# Designing an antibody Fv against octopus profilin

The target is profilin from octopus: MENPLMILQEILMKTQHVQQAAIVDARSNMVKASSIGFTLDYEALANFQFAFKNPMLIRERGLEYNKMLYTVVRAEPDVVYAKLDKRGIVLVKTNTFIVVATYIEGMYPSVCVEAVERLADYLKFKNK

The starting Fv, numbered sequentially along its heavy (H:) and light (L:) chains, is: VH: DVQLVESGGGLVQPGGSRKLSCAASGFTFDNYGMHWVRQAPEMGLEWVAYIHRDEGDKYYGDTVKGRFTISRDNPKNTLFLQMTSLRSEDTAMYYCARINLFHKGKPVKESYWGQGTSVTVSS VL: NIMLTQSPSSLAVSAGERVTMSCKSTQSVFDSQYKVNLLAWYQQKPGQSPKLLIYWASTRESGVPDRFTGSGSGTDFTLTINSVQPEDLAVYYCHQFLYYITFGGGTKLEIK

Here is the predicted structure of the unmutated complex.
């Protein structure tokens, strides 16, 4: 990935339906790019990895993020969508990266989801 | 009282297809995910498939992926298992089950099983 | 995929004896959010559907006699029957719910 911050800005942040976003190395959990003020601590990244490994469980249990329990509305080994009231989290895993995006009240969840999937498709096209 | 009644089993030739049904009663069906579990003669239990309460997500055991499809008709309180490309190793008693460790994000413990319907794959 | 290996595959004991059986998983079945092991024990008597005995590794289901005790954590789990009764003749299965669902191969208990 040659310019992860630019890709994050052009594909995700320009939609104005993504509150915060990050591109994370799928093996090391190293944050490659992040929107301003988006802090992903060790616990959050560990919970995201757990969700990808245990999609059937997470679909029923929910996903904890920032000490709140989000309701999971879709879970697969490489895709997790979760929501809590009018906010949500979108996680998509490629071979080498995890794309994380959030949305809040006033943003359209479908636009956020579509943007994350486009970014993930771009990365997969680049064999990433 | 929770009741799960399987039907649709019987004798099938190799390569054939069969659709199993499970009629559910005694609970609000569309609030729960549902399972199929099978047991070959003189063998242990093998999980087959799970479907979320609204058909949003479906999950399959490795031995049946691509050949079996789980589905449900929530208005009719019915769970289904469509089996195709059947093999002799699919011969088993098929159980419909509601197995819950969580409900709405809270821990629960519930396990309800039907009596099973037998499928025999033989020439 | 998490595999569960049960041992022994079968055993026979006299009524009143203590029985211990093992279930080992290839990966931890511990859920860090709720701090519980997502492992259960089922009893299947001849001709019957499986019946839940123990959940979360060590919690007895309502109505299960206190002679049944589950223990262990992580990858190593044990079901113990203190003073086996004739009605305990069954196959016992462990089962995990962390990554999909898998069952162990079972331990068949016979009474001499």
């Amino acid at each position: 990935m040659e310019n992860p911050l630019m890709i994050l800005q052009e594909i995700l942040m320009k939609t104005q339906h993504v509150q915060q976003a990050a591109i994370v190395d799928a093996r090391s959990n190293m944050v490659k790019a992040s929107s301003i003020g988006f802090t992903l601590d060790y616990e959050a990244l560990a919970n995201f990895q757990f969700a990808f490994k245990n999609p059937m469980l997470i679909r029923e249990r929910g996903l904890e993020y920032n000490k709140m329990l989000y309701t999971v509305v879709r879970a697969e080994p490489d895709v997790v969508y979760a929501k809590l009231d009018k906010r949500g989290i979108v996680l998509v895993k490629t071979n080498t990266f995890i794309v994380v995006a959030t949305y809040i009240e006033g943003m359209y969840p479908s636009v956020c989801v579509e943007a994350v999937e486009r970014l993930a498709d771009y990365l997969k096209f680049k064999n990433k | 009282d929770v009741q799960l009644v399987e039907s649709g089993g019987g004798l099938v030739q190799p390569g054939g297809s069969r659709k199993l049904s499970c009629a559910a009663s005694g609970f609000t069906f569309d609030n729960y995910g549902m399972h199929w579990v099978r047991q070959a003669p003189e063998m242990g239990l093998e999980w087959v498939a799970y479907i979320h309460r609204d058909e949003g997500d479906k999950y399959y055991g490795d031995t049946v992926k691509g050949r079996f499809t789980i589905s449900r008709d929530n208005p009719k309180n019915t769970l289904f298992l469509q089996m195709t490309s059947l093999r002799s190793e699919d011969t088993a008693m098929y159980y419909c089950a509601r197995i819950n460790l969580f409900h709405k994000g809270k821990p629960v413990k519930e396990s309800y099983w039907g009596q099973g319907t037998s499928v025999t794959v033989s020439s | 995929n998490i595999m569960l290996t049960q041992s022994p595959s079968s055993l026979a004991v006299s009524a009143g004896e203590r029985v211990t059986m093992s279930c080992k998983s290839t990966q931890s079945v511990f859920d860090s959010q709720y701090k519980v092991n997502l492992l259960a024990w089922y009893q299947q008597k001849p001709g019957q559907s499986p019946k839940l005995l123990i959940y979360w590794a060590s919690t007895r289901e309502s109505g299960v006699p206190d002679r049944f005790t589950g223990s262990g954590s992580g990858t190593d789990f044990t079901l113990t029957i203190n003073s086996v009764q004739p009605e305990d003749l069954a196959v016992y299965y462990c089962h995990q719910f962390l990554y999909y669902i898998t069952f162990g191969g079972g331990t068949k208990l016979e009474i001499k």

All structures and mutation effects described here come from computational prediction, not measurement.

## The heavy-chain loops and their light-chain neighbours

Trial 1 makes H:H52Y/H:N100T/L:S32E. In CDR-H2, H:H52 hydrogen-bonds to target R59 and E60 and rests against R59, while the other two residues have no consistent target contact. This variant is predicted to bind less tightly than the starting design. It yields no reliable pose, and the loss cannot be assigned to any one mutation.

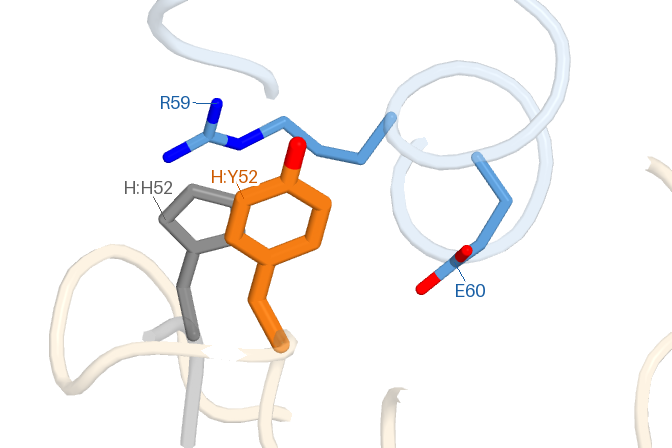
H:H52Y near target R59 and E60, with the old side chain gray, the new one orange and target residues blue. Only one of the repeated predictions is pictured each time, with dashes for its possible hydrogen bonds; a bond that most other predictions lack is treated as absent in the text.

Trial 2 tries H:H52Y alone, replacing the same hydrogen-bonding histidine. Predicted binding drops sharply, again without a dependable pose. The longer tyrosine may be hard to accommodate in this arrangement of the interface. The starting design remains the current lead.

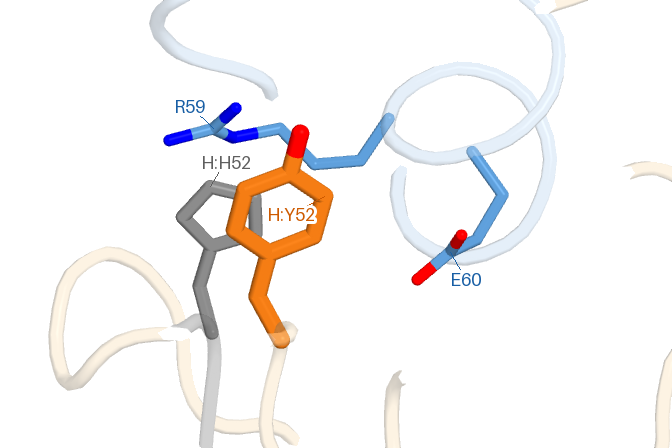
H:H52Y with target R59 and E60.

Trial 3 makes H:Y59S/H:F102G/L:L98F. H:Y59 lies against target P55 and M56 and hydrogen-bonds to the A75 backbone, H:F102 covers L57 and R61, and L:L98 touches F50 and N54. With these mutations, the Fv is expected to bind much more loosely, and its placement is uncertain. Removing two aromatic rings plausibly sacrifices packing, though the individual effects are unknown.

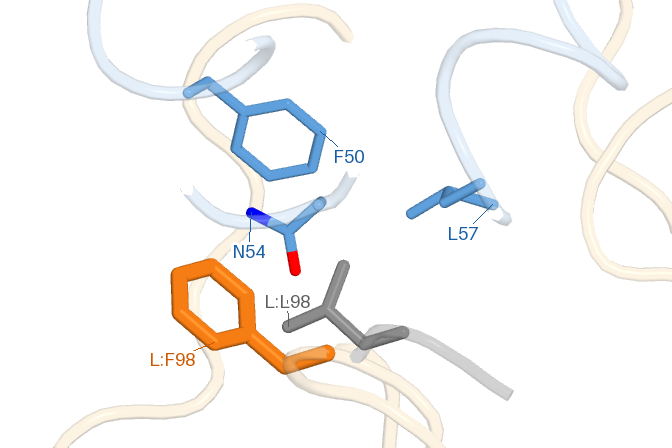
L:L98F with target F50, N54 and L57.

## The light chain along the Y42–K53 helix

Trial 4 pairs L:S32E/L:L98Y. The CDR-L1 serine has no lasting contact, and the CDR-L3 leucine sits against target F50 and N54. The computed verdict is improved binding, making this the current lead.

L:E32 now packs against target Y42 and A46 and hydrogen-bonds to Y42, while L:Y98 lies against F50 and K53. The pose also adjusts: H:R53 forms a salt bridge with E60, and L:Q33 bonds to N47 and the E64 backbone, while H:Y50 loses E60 and H:D57 loses A75. Wider coverage of the helix may explain the gain, but neither mutation is tested alone.

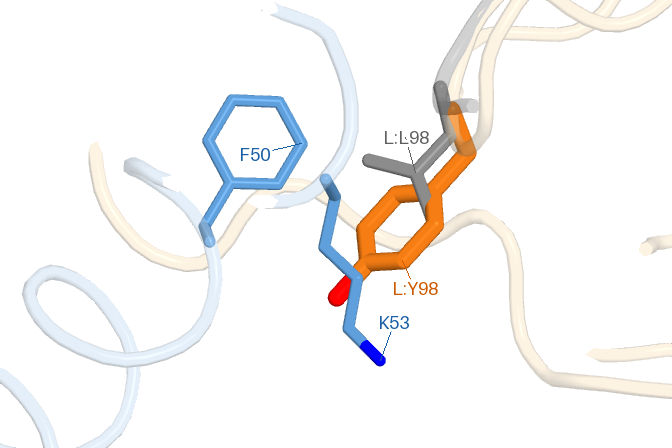
L:L98Y with target F50 and K53, the old binder superimposed on the new pose.

Trial 5 makes L:K35Y, replacing a CDR-L1 lysine that forms a salt bridge with target E43. Taken alone, this mutation is predicted to leave binding far weaker than in the current lead. The tyrosine finds no stable contact, L:E32 lets go of Y42, and L:Q33 loses N47, although H:Y50 regains E60. The positive charge probably helps hold this loop against the helix.

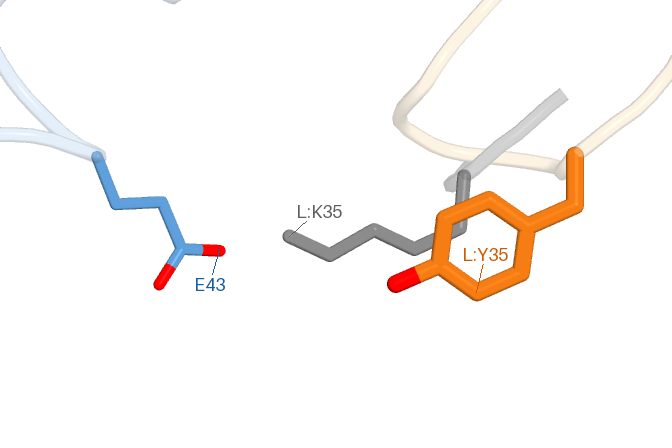
L:K35Y with target E43.

## The loops around target R59–R61

Trial 6 tries H:F102R in CDR-H3, where the phenylalanine packs against target L57, E60 and R61. Modelled binding falls steeply, and no trustworthy pose emerges. Arginine might seem a partner for E60, but it replaces a nonpolar ring beside L57 and brings positive charge near R61, both plausible costs.

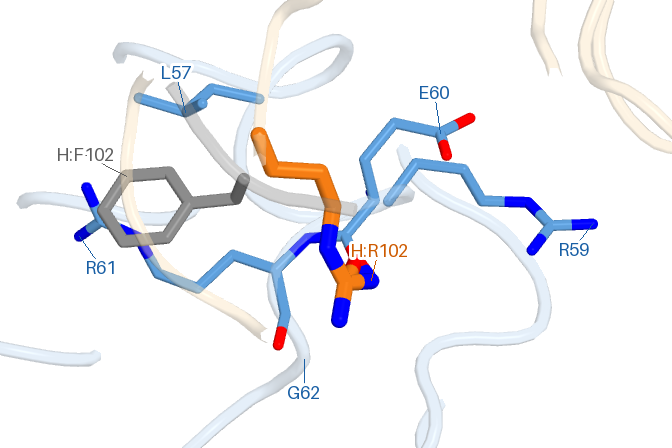
H:F102R with target L57, R59, E60, R61 and G62.

Trial 7 makes H:F102Y/L:Y98H/L:I101R. The old residues touch target L57, E60 and R61 (H:F102), F50 and K53 (L:Y98), and M56 (L:I101). With all three replaced, the Fv is predicted to bind much more weakly and has no convincing pose. Each mutation adds polarity at a packing site, a possible cause, but this does not show that H:F102Y alone is harmful.

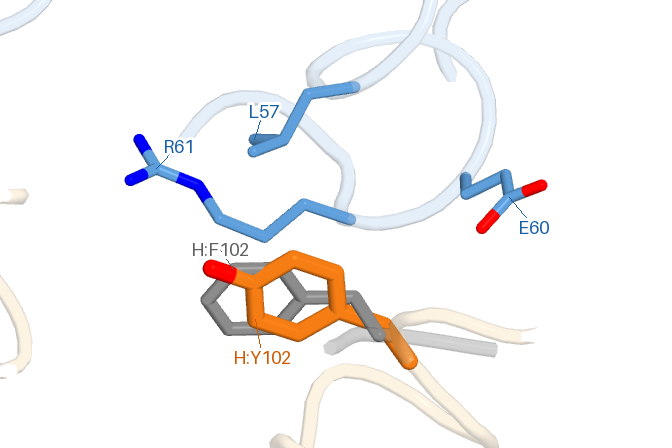
H:F102Y with target L57, E60 and R61.

Trial 8 makes H:D54E/H:D57Q/L:Q33F. H:D54 only grazes target R59, while H:D57 forms a salt bridge with it. L:Q33 packs against R61 and E64 and hydrogen-bonds to N47, R61 and the E64 backbone. The predicted verdict is much worse binding, with the pose unresolved. Phenylalanine cannot reproduce glutamine's side-chain hydrogen bonds, which makes L:Q33F a suspect, though the heavy-chain mutations may contribute.

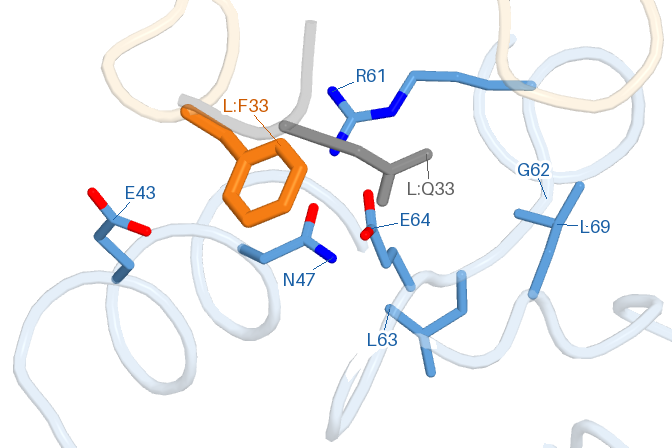
L:Q33F with target E43, N47, R61, G62, L63, E64 and L69.

## CDR-L3 and CDR-H3 around target K53–L57

Trial 9 makes H:D30S/H:L101H/L:F97A. Neither H:D30 in CDR-H1 nor H:L101 in CDR-H3 holds a steady contact, and L:F97 hydrogen-bonds to target N54 through its own backbone. This variant is predicted to bind more tightly, and it becomes the current lead.

H:H101 now touches target L57, H:S30 still has no regular partner, and L:A97 keeps the backbone bond, which needs no ring. L:Q33 and L:Y34 gain hydrogen bonds to the backbones of G62 and R61, respectively, while L:E32 loses its bond to Y42. The loops may be seated better, but this trial cannot apportion the credit.

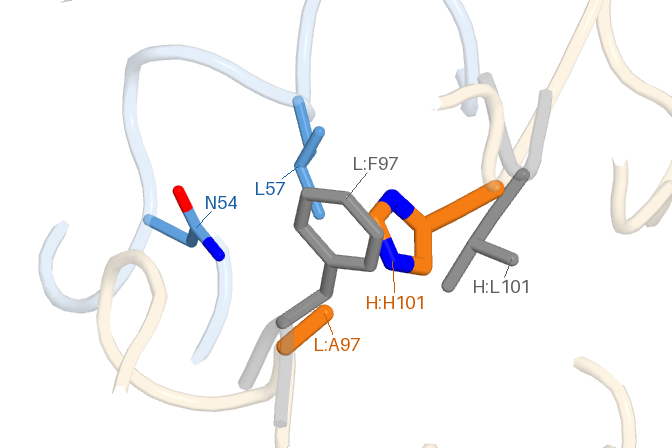
L:F97A and H:L101H with target N54 and L57.

Trial 10 tries L:Y99E, replacing a tyrosine that leans on target K53. Binding rises in the prediction, and the mutation joins the current lead. The glutamate still packs against K53, the L:Y98 backbone gains a hydrogen bond to N54, and L:E32 recovers its bond to Y42. A negative charge near lysine is a reasonable explanation, although no salt bridge appears.

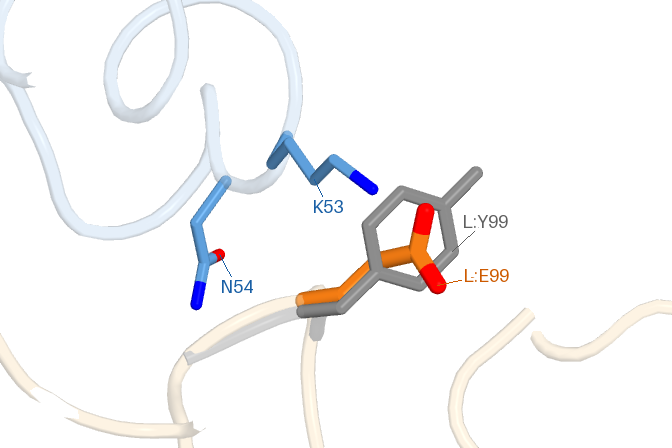
L:Y99E with target K53 and N54.

Trial 11 pairs L:Y34F/L:I101R. L:Y34 packs against target R61 and hydrogen-bonds to its backbone, and L:I101 touches M56. With both mutations, the Fv is expected to bind far more loosely.

L:F34 keeps the packing but loses the bond. L:R101 still touches M56 and forms a salt bridge with E60, which also gains backbone bonds from H:H101 and H:F102. However, E60 loses its links to H:R53 and H:G105, L:Q27 loses K53, and H:D57 approaches the like-charged E76. The new salt bridge may simply displace a better network, though the missing hydroxyl could also matter.

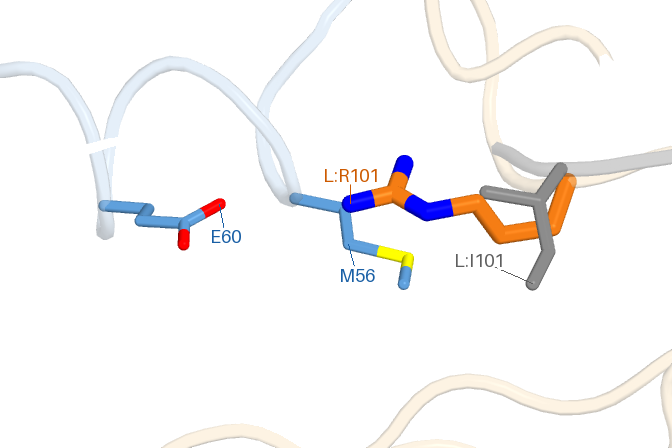
L:I101R with target M56 and E60, the old binder superimposed on the new pose.

Trial 12 makes H:H101L, returning the histidine that touches target L57 to leucine. The computed verdict is weaker binding, so histidine stays. Leucine also touches L57, and the only contact lost is the L:E32 hydrogen bond to Y42. This isolates a preference for histidine in the current lead, but the local contacts do not explain it.

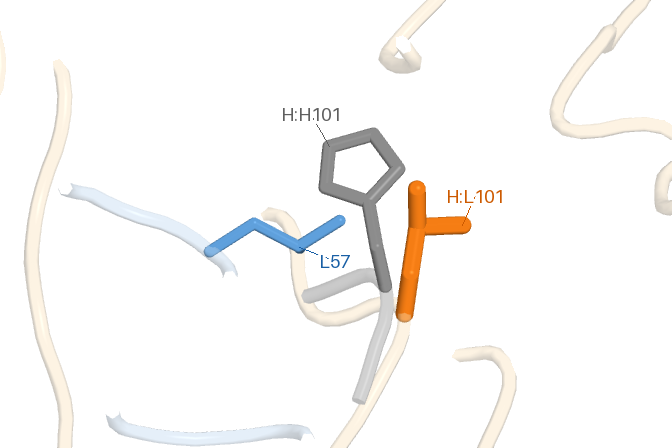
H:H101L with target L57.

## CDR-H2 beside target M56 and R59

Trial 13 revisits H:H52Y, now that the histidine only packs against target R59. This variant is expected to bind about as tightly as the current lead, which is kept. The tyrosine packs against R59 and E60 and hydrogen-bonds to E60, while H:D54 loses its salt bridge to R59, perhaps an even trade. The contrast with trial 2 shows that a mutation's predicted effect depends on the surrounding design.

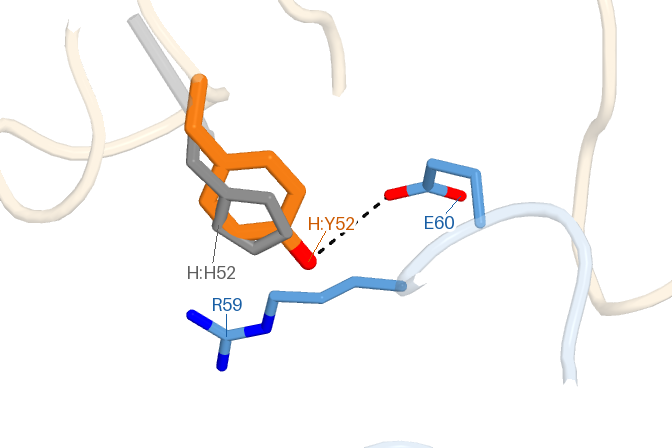
H:H52Y with target R59 and E60.

Trial 14 tries H:H52Y/H:D57S, changing both the histidine against target R59 and an aspartate salt-bridged to it. Modelled binding holds roughly steady, and the current lead stands. H:Y52 packs against R59, H:S57 hydrogen-bonds to it, and H:D54 again loses its salt bridge. A neutral polar partner apparently serves this arginine well enough.

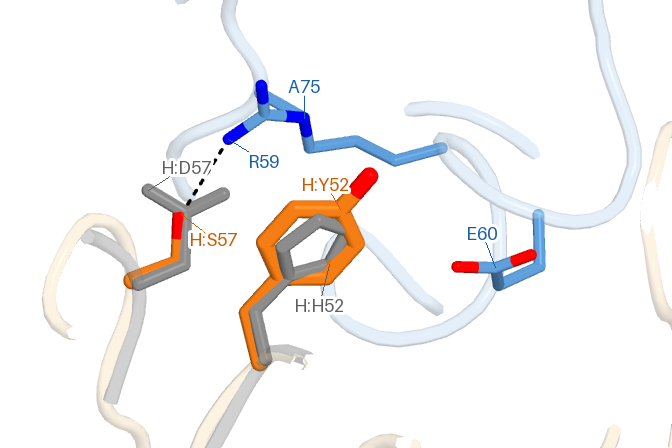
H:H52Y and H:D57S with target R59, E60 and A75.

Trial 15 makes H:D57N alone, removing the charge from that aspartate's contact with target R59. With asparagine in place, the Fv is predicted to bind much as before, so the mutation is not carried forward. H:N57 hydrogen-bonds to R59 and packs against it, while L:Y34 loses its bond to the R61 backbone. Charge at this position seems dispensable here.

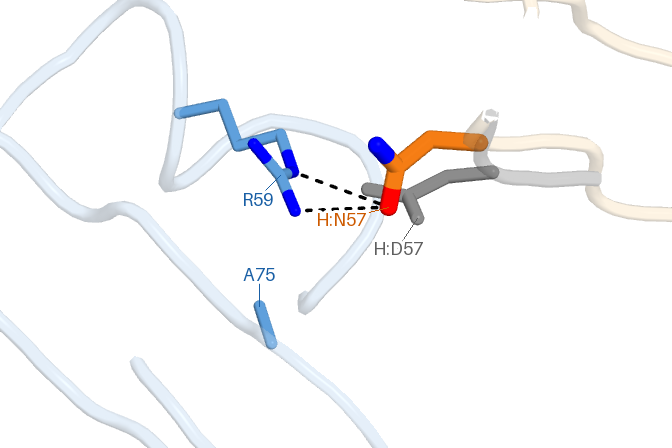
H:D57N with target R59 and A75.

Trial 16 pairs H:Y50L/H:Y59V. Both tyrosines pack against target M56, and H:Y59 also touches P55 and hydrogen-bonds to the A75 backbone. The predicted verdict is greatly weakened binding, and the pair is dropped.

Both replacements still touch M56, as H:H52 and H:D57 now do, but H:V59 reaches neither P55 nor A75. H:W47 and L:Y100 lose M56, and the L:Y98 backbone loses N54. The smaller side chains probably disturb the aromatic pocket around the methionine, though their separate effects are unknown.

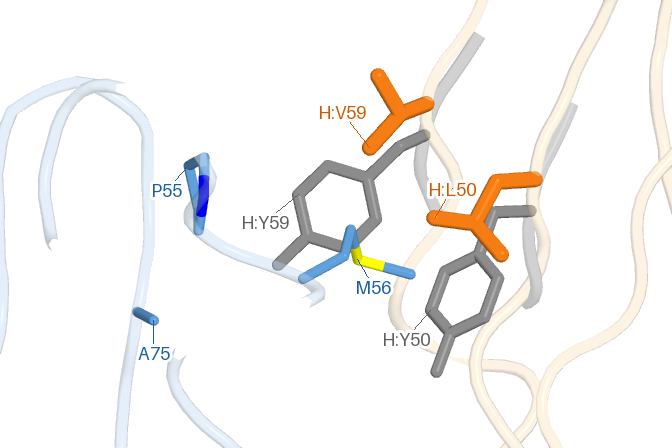
H:Y59V and H:Y50L with target P55, M56 and A75.

## What this target wants from a binder

The best design comes from trial 10 and carries H:D30S/H:L101H/L:S32E/L:F97A/L:L98Y/L:Y99E. It has a confidently modelled interface and is predicted to bind far better than the starting Fv.

Its sequence is: VH: DVQLVESGGGLVQPGGSRKLSCAASGFTFSNYGMHWVRQAPEMGLEWVAYIHRDEGDKYYGDTVKGRFTISRDNPKNTLFLQMTSLRSEDTAMYYCARINHFHKGKPVKESYWGQGTSVTVSS VL: NIMLTQSPSSLAVSAGERVTMSCKSTQSVFDEQYKVNLLAWYQQKPGQSPKLLIYWASTRESGVPDRFTGSGSGTDFTLTINSVQPEDLAVYYCHQAYEYITFGGGTKLEIK

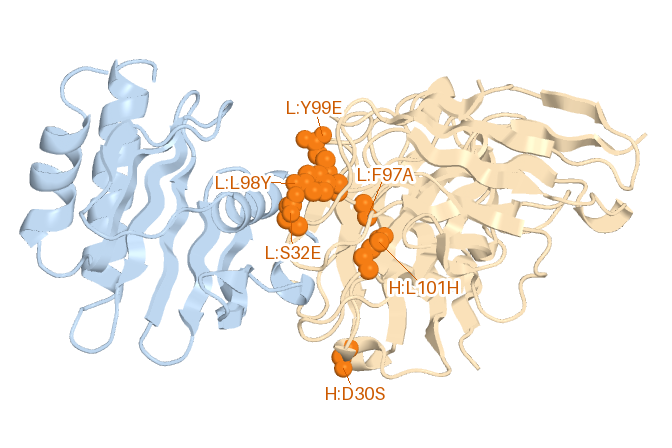
The final complex, with the target pale blue, the binder pale orange and side chains that differ from the start as orange spheres.

The predictions favor a largely aromatic pocket around target P55 and M56, built from H:W47, H:Y50, H:Y59, L:Y100 and L:I101. Beside it, they favor phenylalanine at H:102, against L57 and R61, and histidine over leucine at H:101.

Along the target's Y42–K53 helix, they favor lysine at L:35 for E43, glutamate at L:99 near K53, and the pairing of L:E32 with L:Y98, which covers Y42, A46 and F50. Target E60 is held by H:R53 and the H:G105 backbone, and R61 by the charged or polar L:D31, L:Q33 and L:Y34. The R59 site is more forgiving: H:57 accepts asparagine, or serine alongside H:Y52, though H:Y52 is tolerated only in the later design.

The predictions argue against losing the charge at L:35 or placing arginine at H:102. On evidence from combined mutations only, they also discourage shrinking the pocket tyrosines, placing arginine at L:101, and removing hydrogen-bonding groups at L:33 and L:34.